Scientist: The target is the lipase secretion chaperone from Pseudomonas aeruginosa.

Target sequence: RQREAAVNALRARIFSNEAPVAFFADEETYNQFTLERLAIRQDGKLSAEEKAAAIDRLRASLPEDQQESVLPQLQSELQQQTAVLQAAGAGPEAIRQMRQQLVGAEATTRLEQLDRQRSAWKGRLDDYFAEKSRIEGNTGLSEADRRAAVERLAEERFSEQERLRLGALEQMRQAEQR

Starting binder: MEFDDLSPENQKKAIKLALKYYRNGEPPSFSDIRKEVGGDNFFEYFDLIVELADFFEHLFGKR

In silico complex, binder last:
């Protein structure tokens, strides 16, 4: 407690606004969540399935402000553990079991839905950029006609909000090629 | 750009903007992103913020 108070005081002197205080509270909330999750994992009376359900209830029962407090570390941990498993050649079941241990059964089901949505988005982007490249390489069209055709392609394949995201991705691709 | 590639300070900025999007249901404006990370970086952050907000939504559900 004294060590935590000293660290908080130092961080407050370095960061002279409300953000430093919120950052330190987020660490305590994540550490508490982790301790409660570990207690569930170590409970010899629970099956693996019961542990996954209990972890889900733990995560879902967090007050709204605490849910937001644990999001950064959960995102980072899930990303890191997924990368480790993929590098080891592990399949989807290993990733599913890891997710269940970190966030619970129902959250894992929703994250698998997110995986499918992201895979579909990548496919839509790949198809778009392939057709865009074909249009831009069409020496039978003027520069103005190529621009218009690409604009129509984007309008046909993406909603207005999706086109904002596409525009940012196009700018990132141009910057990388420079 | 991936979240773990960012400095801790930039991770905080990305999370702050993604939480605003998750909480409000509206993507952050380019003005908000530019104000937070500067004018030359906002395209890199926009895609990351959308991905983070989608993660938050699926982890805890829509608000």
């Amino acid at each position: 407690r004294q060590r935590e108070a000293a660290v908080n005081a130092l961080r407050a002197r370095i960061f002279s606004n409300e953000a430093p205080v919120a950052f330190f509270a987020d660490e305590e909330t994540y550490n508490q969540f982790t301790l409660e999750r570990l207690a569930i994992r170590q409970d010899g009376k629970l099956s693996a399935e019961e542990k996954a359900a209990a972890i889900d209830r733990l995560r879902a029962s967090l007050p709204e402000d605490q849910q937001e407090s644990v999001l950064p570390q959960l995102q980072s941990e899930l990303q890191q553990q997924t990368a480790v498993l993929q590098a080891a050649g592990a399949g989807p079941e290993a990733i599913r079991q890891m997710r269940q241990q970190l966030v619970g059964a129902e959250a894992t089901t929703r994250l698998e839905q997110l995986d499918r949505q992201r895979s579909a988005w990548k496919g839509r982007l790949d198809d778009y950029f392939a057709e865009k490249s074909r249009i831009e390489g069409n020496t039978g069209l003027s520069e103005a006609d190529r621009r218009a055709a690409v604009e129509r392609l984007a309008e046909e394949r993406f909603s207005e909000q999706e086109r904002l995201r596409l525009g940012a991705l196009e700018q990132m691709r141009q910057a990388e090629q420079r | 750009m991936e979240f773990d590639d960012l400095s801790p300070e930039n991770q905080k900025k990305a999370i702050k903007l993604a939480l605003k999007y998750y909480r409000n249901g509206e993507p952050p404006s380019f003005s908000d992103i530019r104000k937070e990370v500067g004018g030359d970086n906002f395209f890199e952050y926009f895609d990351l913020i959308v991905e983070l907000a989608d993660f938050f939504e699926h982890l805890f559900g829509k608000r």

Colleague: Every structure and binding outcome here is computed, and none is measured.

Scientist: Tell me if D4N in the binder compromises binding.

Colleague: No, predicted binding is intact. Like aspartate, this loop asparagine hydrogen-bonds to target S76. It adds hydrogen bonds involving the backbone at S76 and Q79, but without a clear benefit, so the starting design remains the running best.

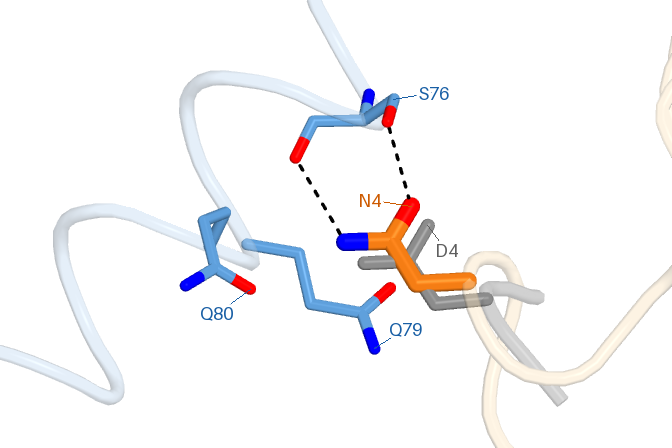
Binder mutation D4N beside target S76, Q79 and Q80, with the old side chain gray, the new one orange and target residues blue. These views use one predicted model apiece and draw its polar contacts as dashes; the text goes by what most predictions agree on, which may be fewer bonds.

Scientist: Is binding enhanced by the F55M and F60E variant?

Colleague: No, it is essentially unaltered in the prediction. In the binder's third helix, M55 keeps target Q75 and L111 but loses L78, while E60 keeps Q67 and L71 but loses R59. New packing nearby, including binder F56 against target P72, may compensate. Neither mutation is kept.

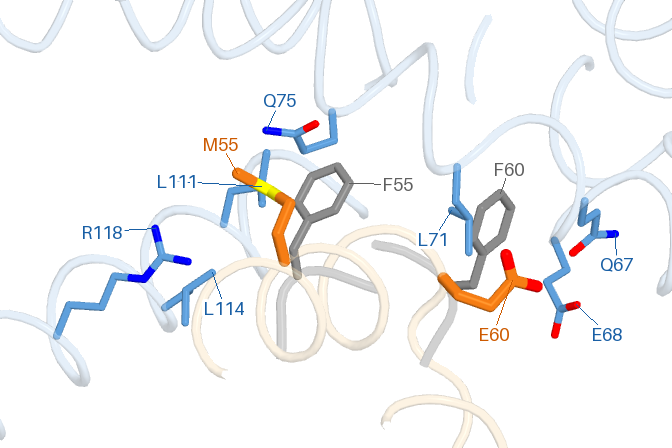
F60E and F55M, with target Q67, L71, Q75 and L111 among the residues drawn.

Scientist: Could I15V with F56L cost the binder some grip?

Colleague: No, the modelled grip stays as before. V15, in the first helix, still meets target P72 and adds L71, while L56 retains the phenylalanine's contact with L71. Smaller hydrophobic side chains seem adequate here, but the running best stands.

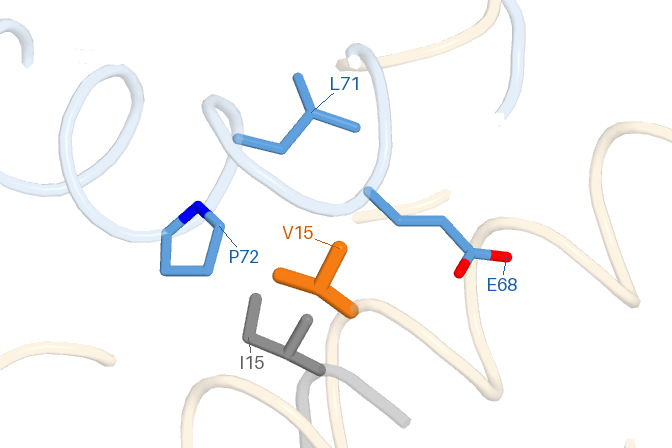
I15V near target E68, L71 and P72.

Scientist: How would L59I change engagement with the target?

Colleague: It leaves predicted engagement unchanged. The side chain trades target R59 and V103 for L71 and L111, while the backbone hydrogen bonds to target R59 and R110 persist. It looks like an even exchange, and leucine stays.

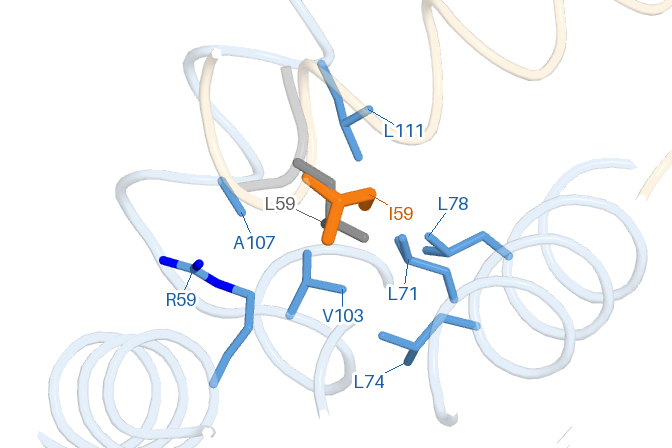
L59I among target residues including R59, L71, V103 and L111.

Scientist: Does D4N together with D47Y hurt binding?

Colleague: No, it is predicted to help. Position 47, in the third helix, gives up a salt bridge with target R165. Tyrosine instead hydrogen-bonds to W121 and lies against R165, L169 and M172, a surface suited to a ring with a polar tip. N4 repeats its earlier contacts. Since D4N alone is neutral, tyrosine probably supplies the gain. Both enter the running best.

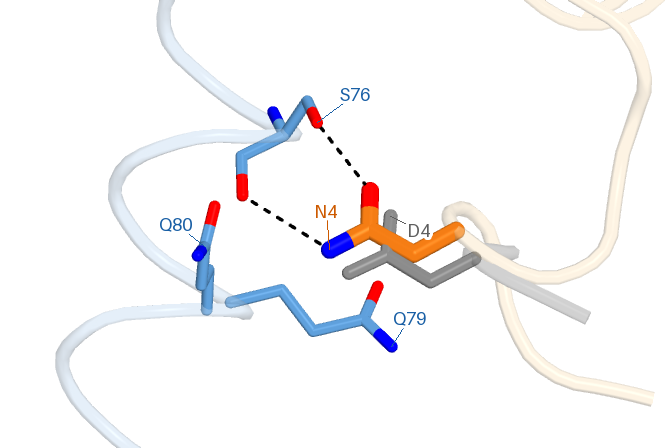
D4N alongside target S76, Q79 and Q80.

Scientist: Suppose we introduce E44R and F55R. What happens to binding?

Colleague: Predicted binding decreases sharply. R44 only grazes target M172, where glutamate rested. R55 hydrogen-bonds to target Q75, but abandons L78 and L111 and puts positive charge near R118. Lost hydrophobic packing and repulsion are plausible causes, though the two mutations share the result. Both are dropped.

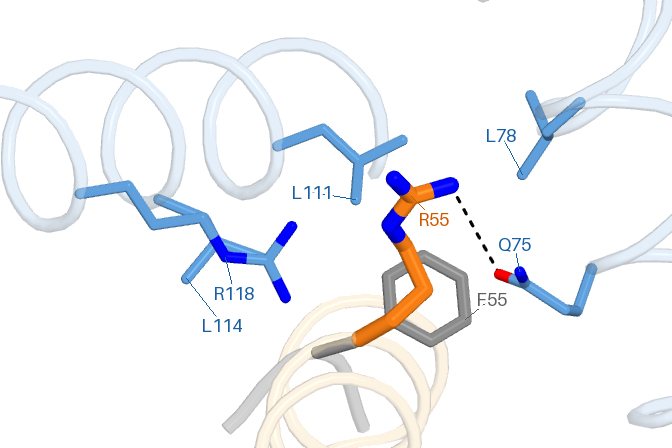
F55R with target Q75, L78, L111, L114 and R118.

Scientist: Tell me if F30Y compromises binding.

Colleague: It doesn't; it strengthens it in the prediction. Neither ring at this second-helix position makes lasting contact with the target. Binder N4 gains a hydrogen bond to target Q79, but the local contacts don't explain the improvement. Y30 joins the running best.

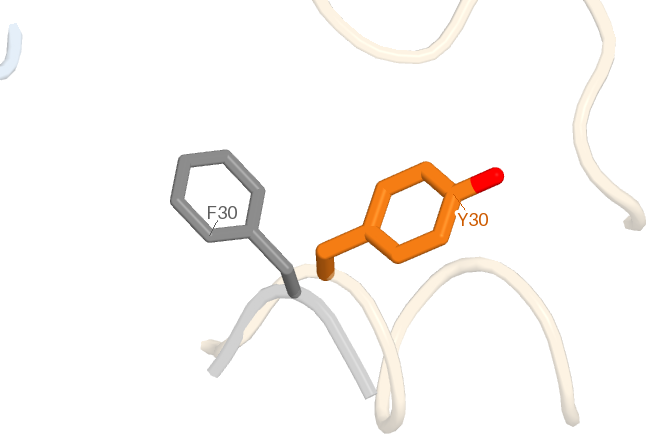
F30Y, with no target residue close enough to be drawn.

Scientist: Is binding enhanced by combining K12I and F43M?

Colleague: No, it is predicted to be greatly diminished. In the running best, K12 on the first helix forms a salt bridge with target D26 and contacts P72. Isoleucine cannot pair with that charge and only brushes P72. M43 keeps the phenylalanine's partners, target A168 and Q171. The missing salt bridge is a suspect, but it isn't isolated. Neither mutation stays.

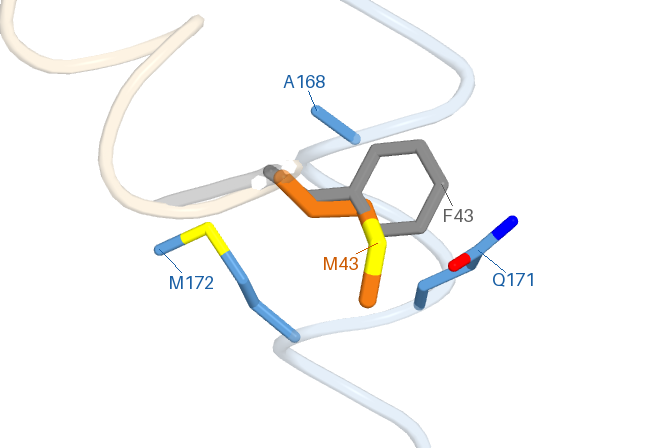
F43M beside target A168, Q171 and M172.

Scientist: Could Y47F cost the binder some grip?

Colleague: Yes, the computed grip loosens. Phenylalanine still covers target L169 and M172, but lacks the hydroxyl that hydrogen-bonds to W121. That is the only contact change, suggesting the bond matters beyond the ring's packing. Tyrosine stays.

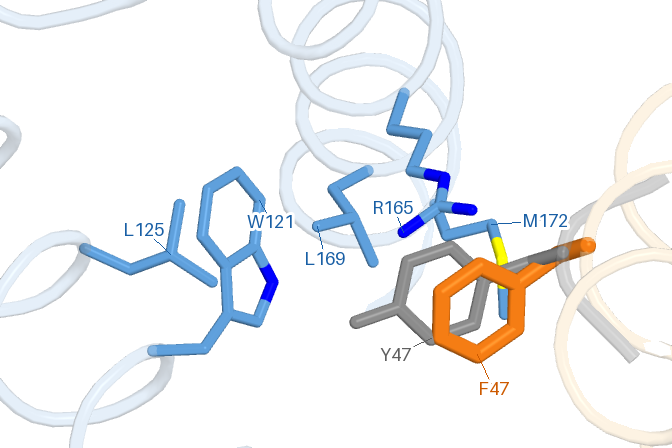
Y47F with target W121, L125, R165, L169 and M172.

Scientist: How would F43W with L59A change engagement?

Colleague: It greatly weakens modelled engagement. W43 still contacts target A168 and Q171. A59 keeps its backbone hydrogen bonds but is too short to reach across to target R59 and V103. Either the missing bulk at 59 or the extra bulk at 43 could be responsible, and both mutations are discarded.

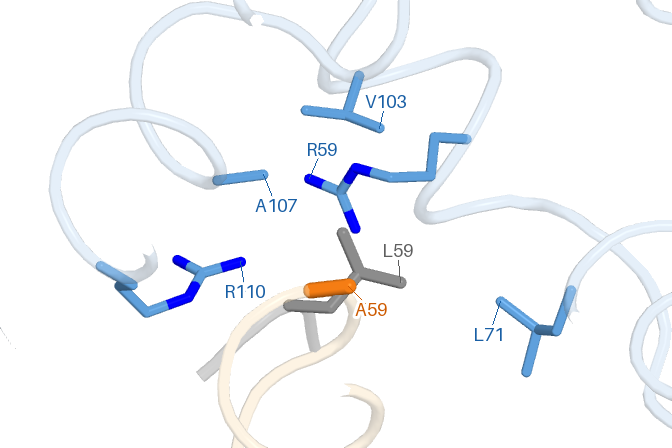
L59A near target R59, L71, V103, A107 and R110.

Scientist: Does Y21S plus Y47D hurt binding?

Colleague: Yes, it hurts predicted binding. Serine in the first helix loses the tyrosine's hydrogen bond to target Q161. D47 restores the salt bridge to target R165 but forfeits W121, L169 and M172. That fits the earlier preference for Y47, although Y21S may contribute. The running best keeps both tyrosines.

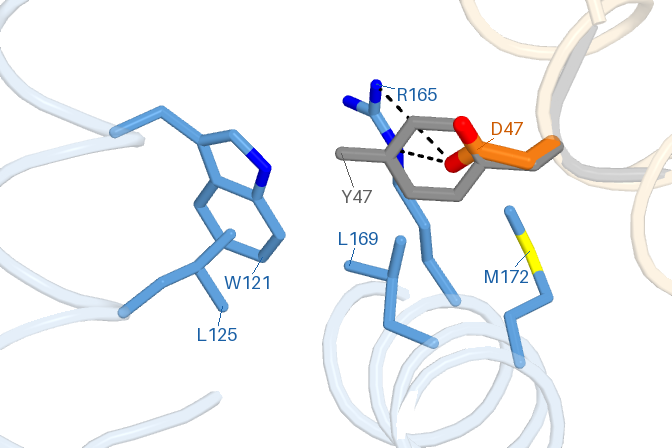
Y47D with target W121, L125, R165, L169 and M172.

Scientist: What happens to binding if we introduce D40E and F60L?

Colleague: It is expected to decrease. Loop position 40 has no stable target contact either way. L60 holds target Q67 and L71 but loses R59, and farther off, binder K12 loses its salt bridge to target D26. I can't assign the decline to one mutation, and neither is retained.

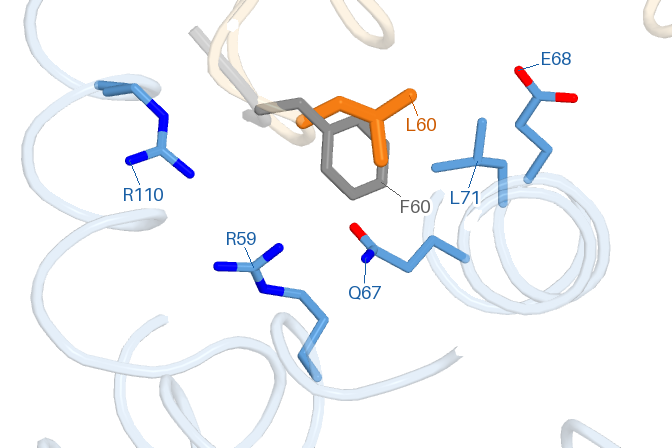
F60L near target R59, Q67, E68, L71 and R110.

Scientist: Tell me if I15Y compromises binding.

Colleague: Yes, predicted binding is badly compromised. Tyrosine gains hydrogen bonds to target Q75 and the P72 backbone, but loses the isoleucine's contact with L71. Binder F3 also loses target P72 and Q75. The large ring may be displacing the neighbouring loop, at a cost the new bonds cannot repay. The mutation is dropped.

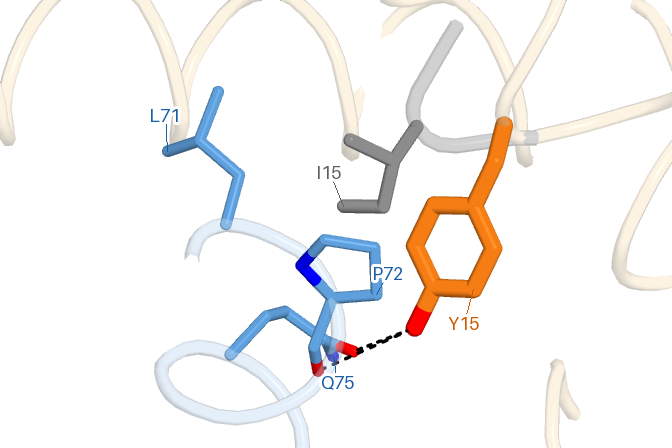
I15Y beside target L71, P72 and Q75.

Scientist: Is binding enhanced by the I15F and F43Y variant?

Colleague: No, it is strongly diminished in the model. F15 keeps target L71 and P72, and Y43 adds M172 to A168 and Q171. However, binder F3 loses target P72 and S76, and binder K12 loses its salt bridge. This again suggests crowding at 15, though F43Y may share the blame. Neither carries forward.

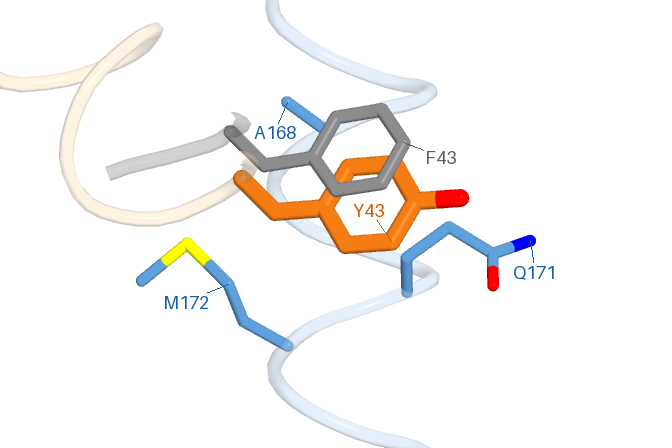
F43Y beside target A168, Q171 and M172.

Scientist: Could I15V with V50A cost the binder some grip?

Colleague: No, the predicted grip tightens. V15 keeps target P72 while releasing L71, and A50, in the third helix, still meets target R165. Binder K12 adds contact with target E68. Smaller side chains may let the helices settle better, but the contacts offer no clear explanation, and neither mutation appears alone. Both enter the running best.

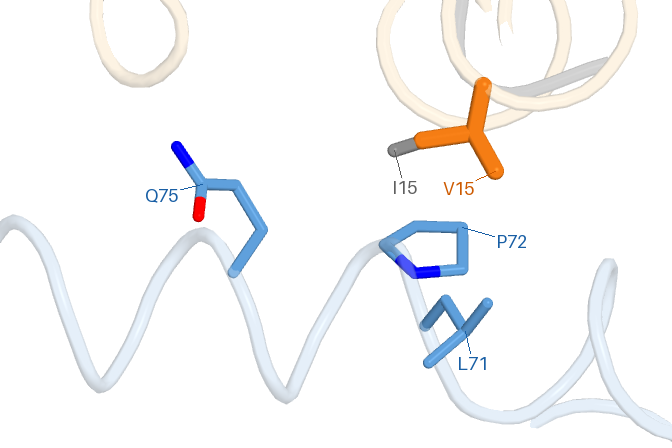
I15V near target L71, P72 and Q75.

Scientist: How would F60L alone change engagement?

Colleague: It leaves computed engagement about the same. Leucine only skims target R59, Q67, L71 and R110, whereas phenylalanine sits against the first three. The ring therefore seems dispensable in this background, but the running best keeps F60.

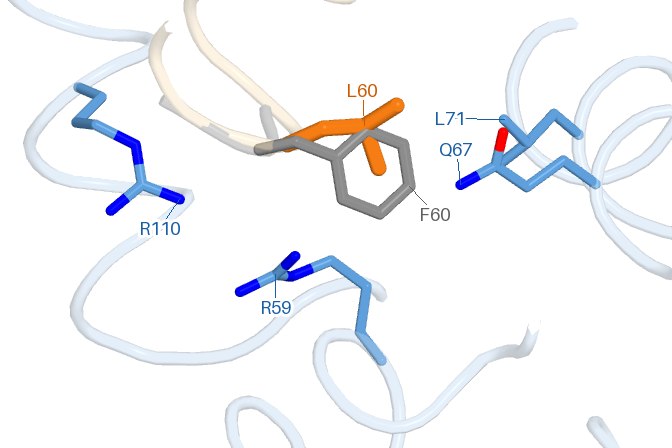
F60L with target R59, Q67, L71 and R110.

Scientist: Which design is best overall?

Colleague: The one carrying D4N, I15V, F30Y, D47Y and V50A. It is predicted to bind far better than the start, with a confidently modelled interface.

Final binder: MEFNDLSPENQKKAVKLALKYYRNGEPPSYSDIRKEVGGDNFFEYFYLIAELADFFEHLFGKR

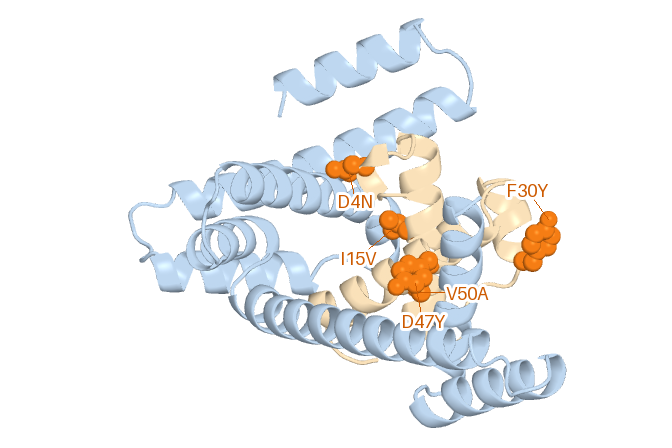
The whole final complex, with the target pale blue, the binder pale orange and side chains that differ from the start as orange spheres.

Scientist: So what does this target want from a binder?

Colleague: The predictions favor tyrosine at binder position 47, covering target L169 and M172 while hydrogen-bonding to W121. They favor a compact hydrophobic residue at binder 15, against target P72, with valine doing best when paired with alanine at 50. Tyrosine at 30 helps for unclear reasons.

Along the binder's third helix, the favored designs keep hydrophobic side chains at 55, 56 and 59, facing target L71, L78, V103 and L111, while position 60 is more forgiving. Binder N4 hydrogen-bonds to target S76 and Q79, and binder Y21 to target Q161. Binder K12 and F43 are safest retained, although their replacements only appear in pairs.

The predictions argue against aromatic bulk at binder 15 or losing the hydroxyl at 47. Less certainly, they disfavor alanine at binder 59 and positive charge at 55, near target R118.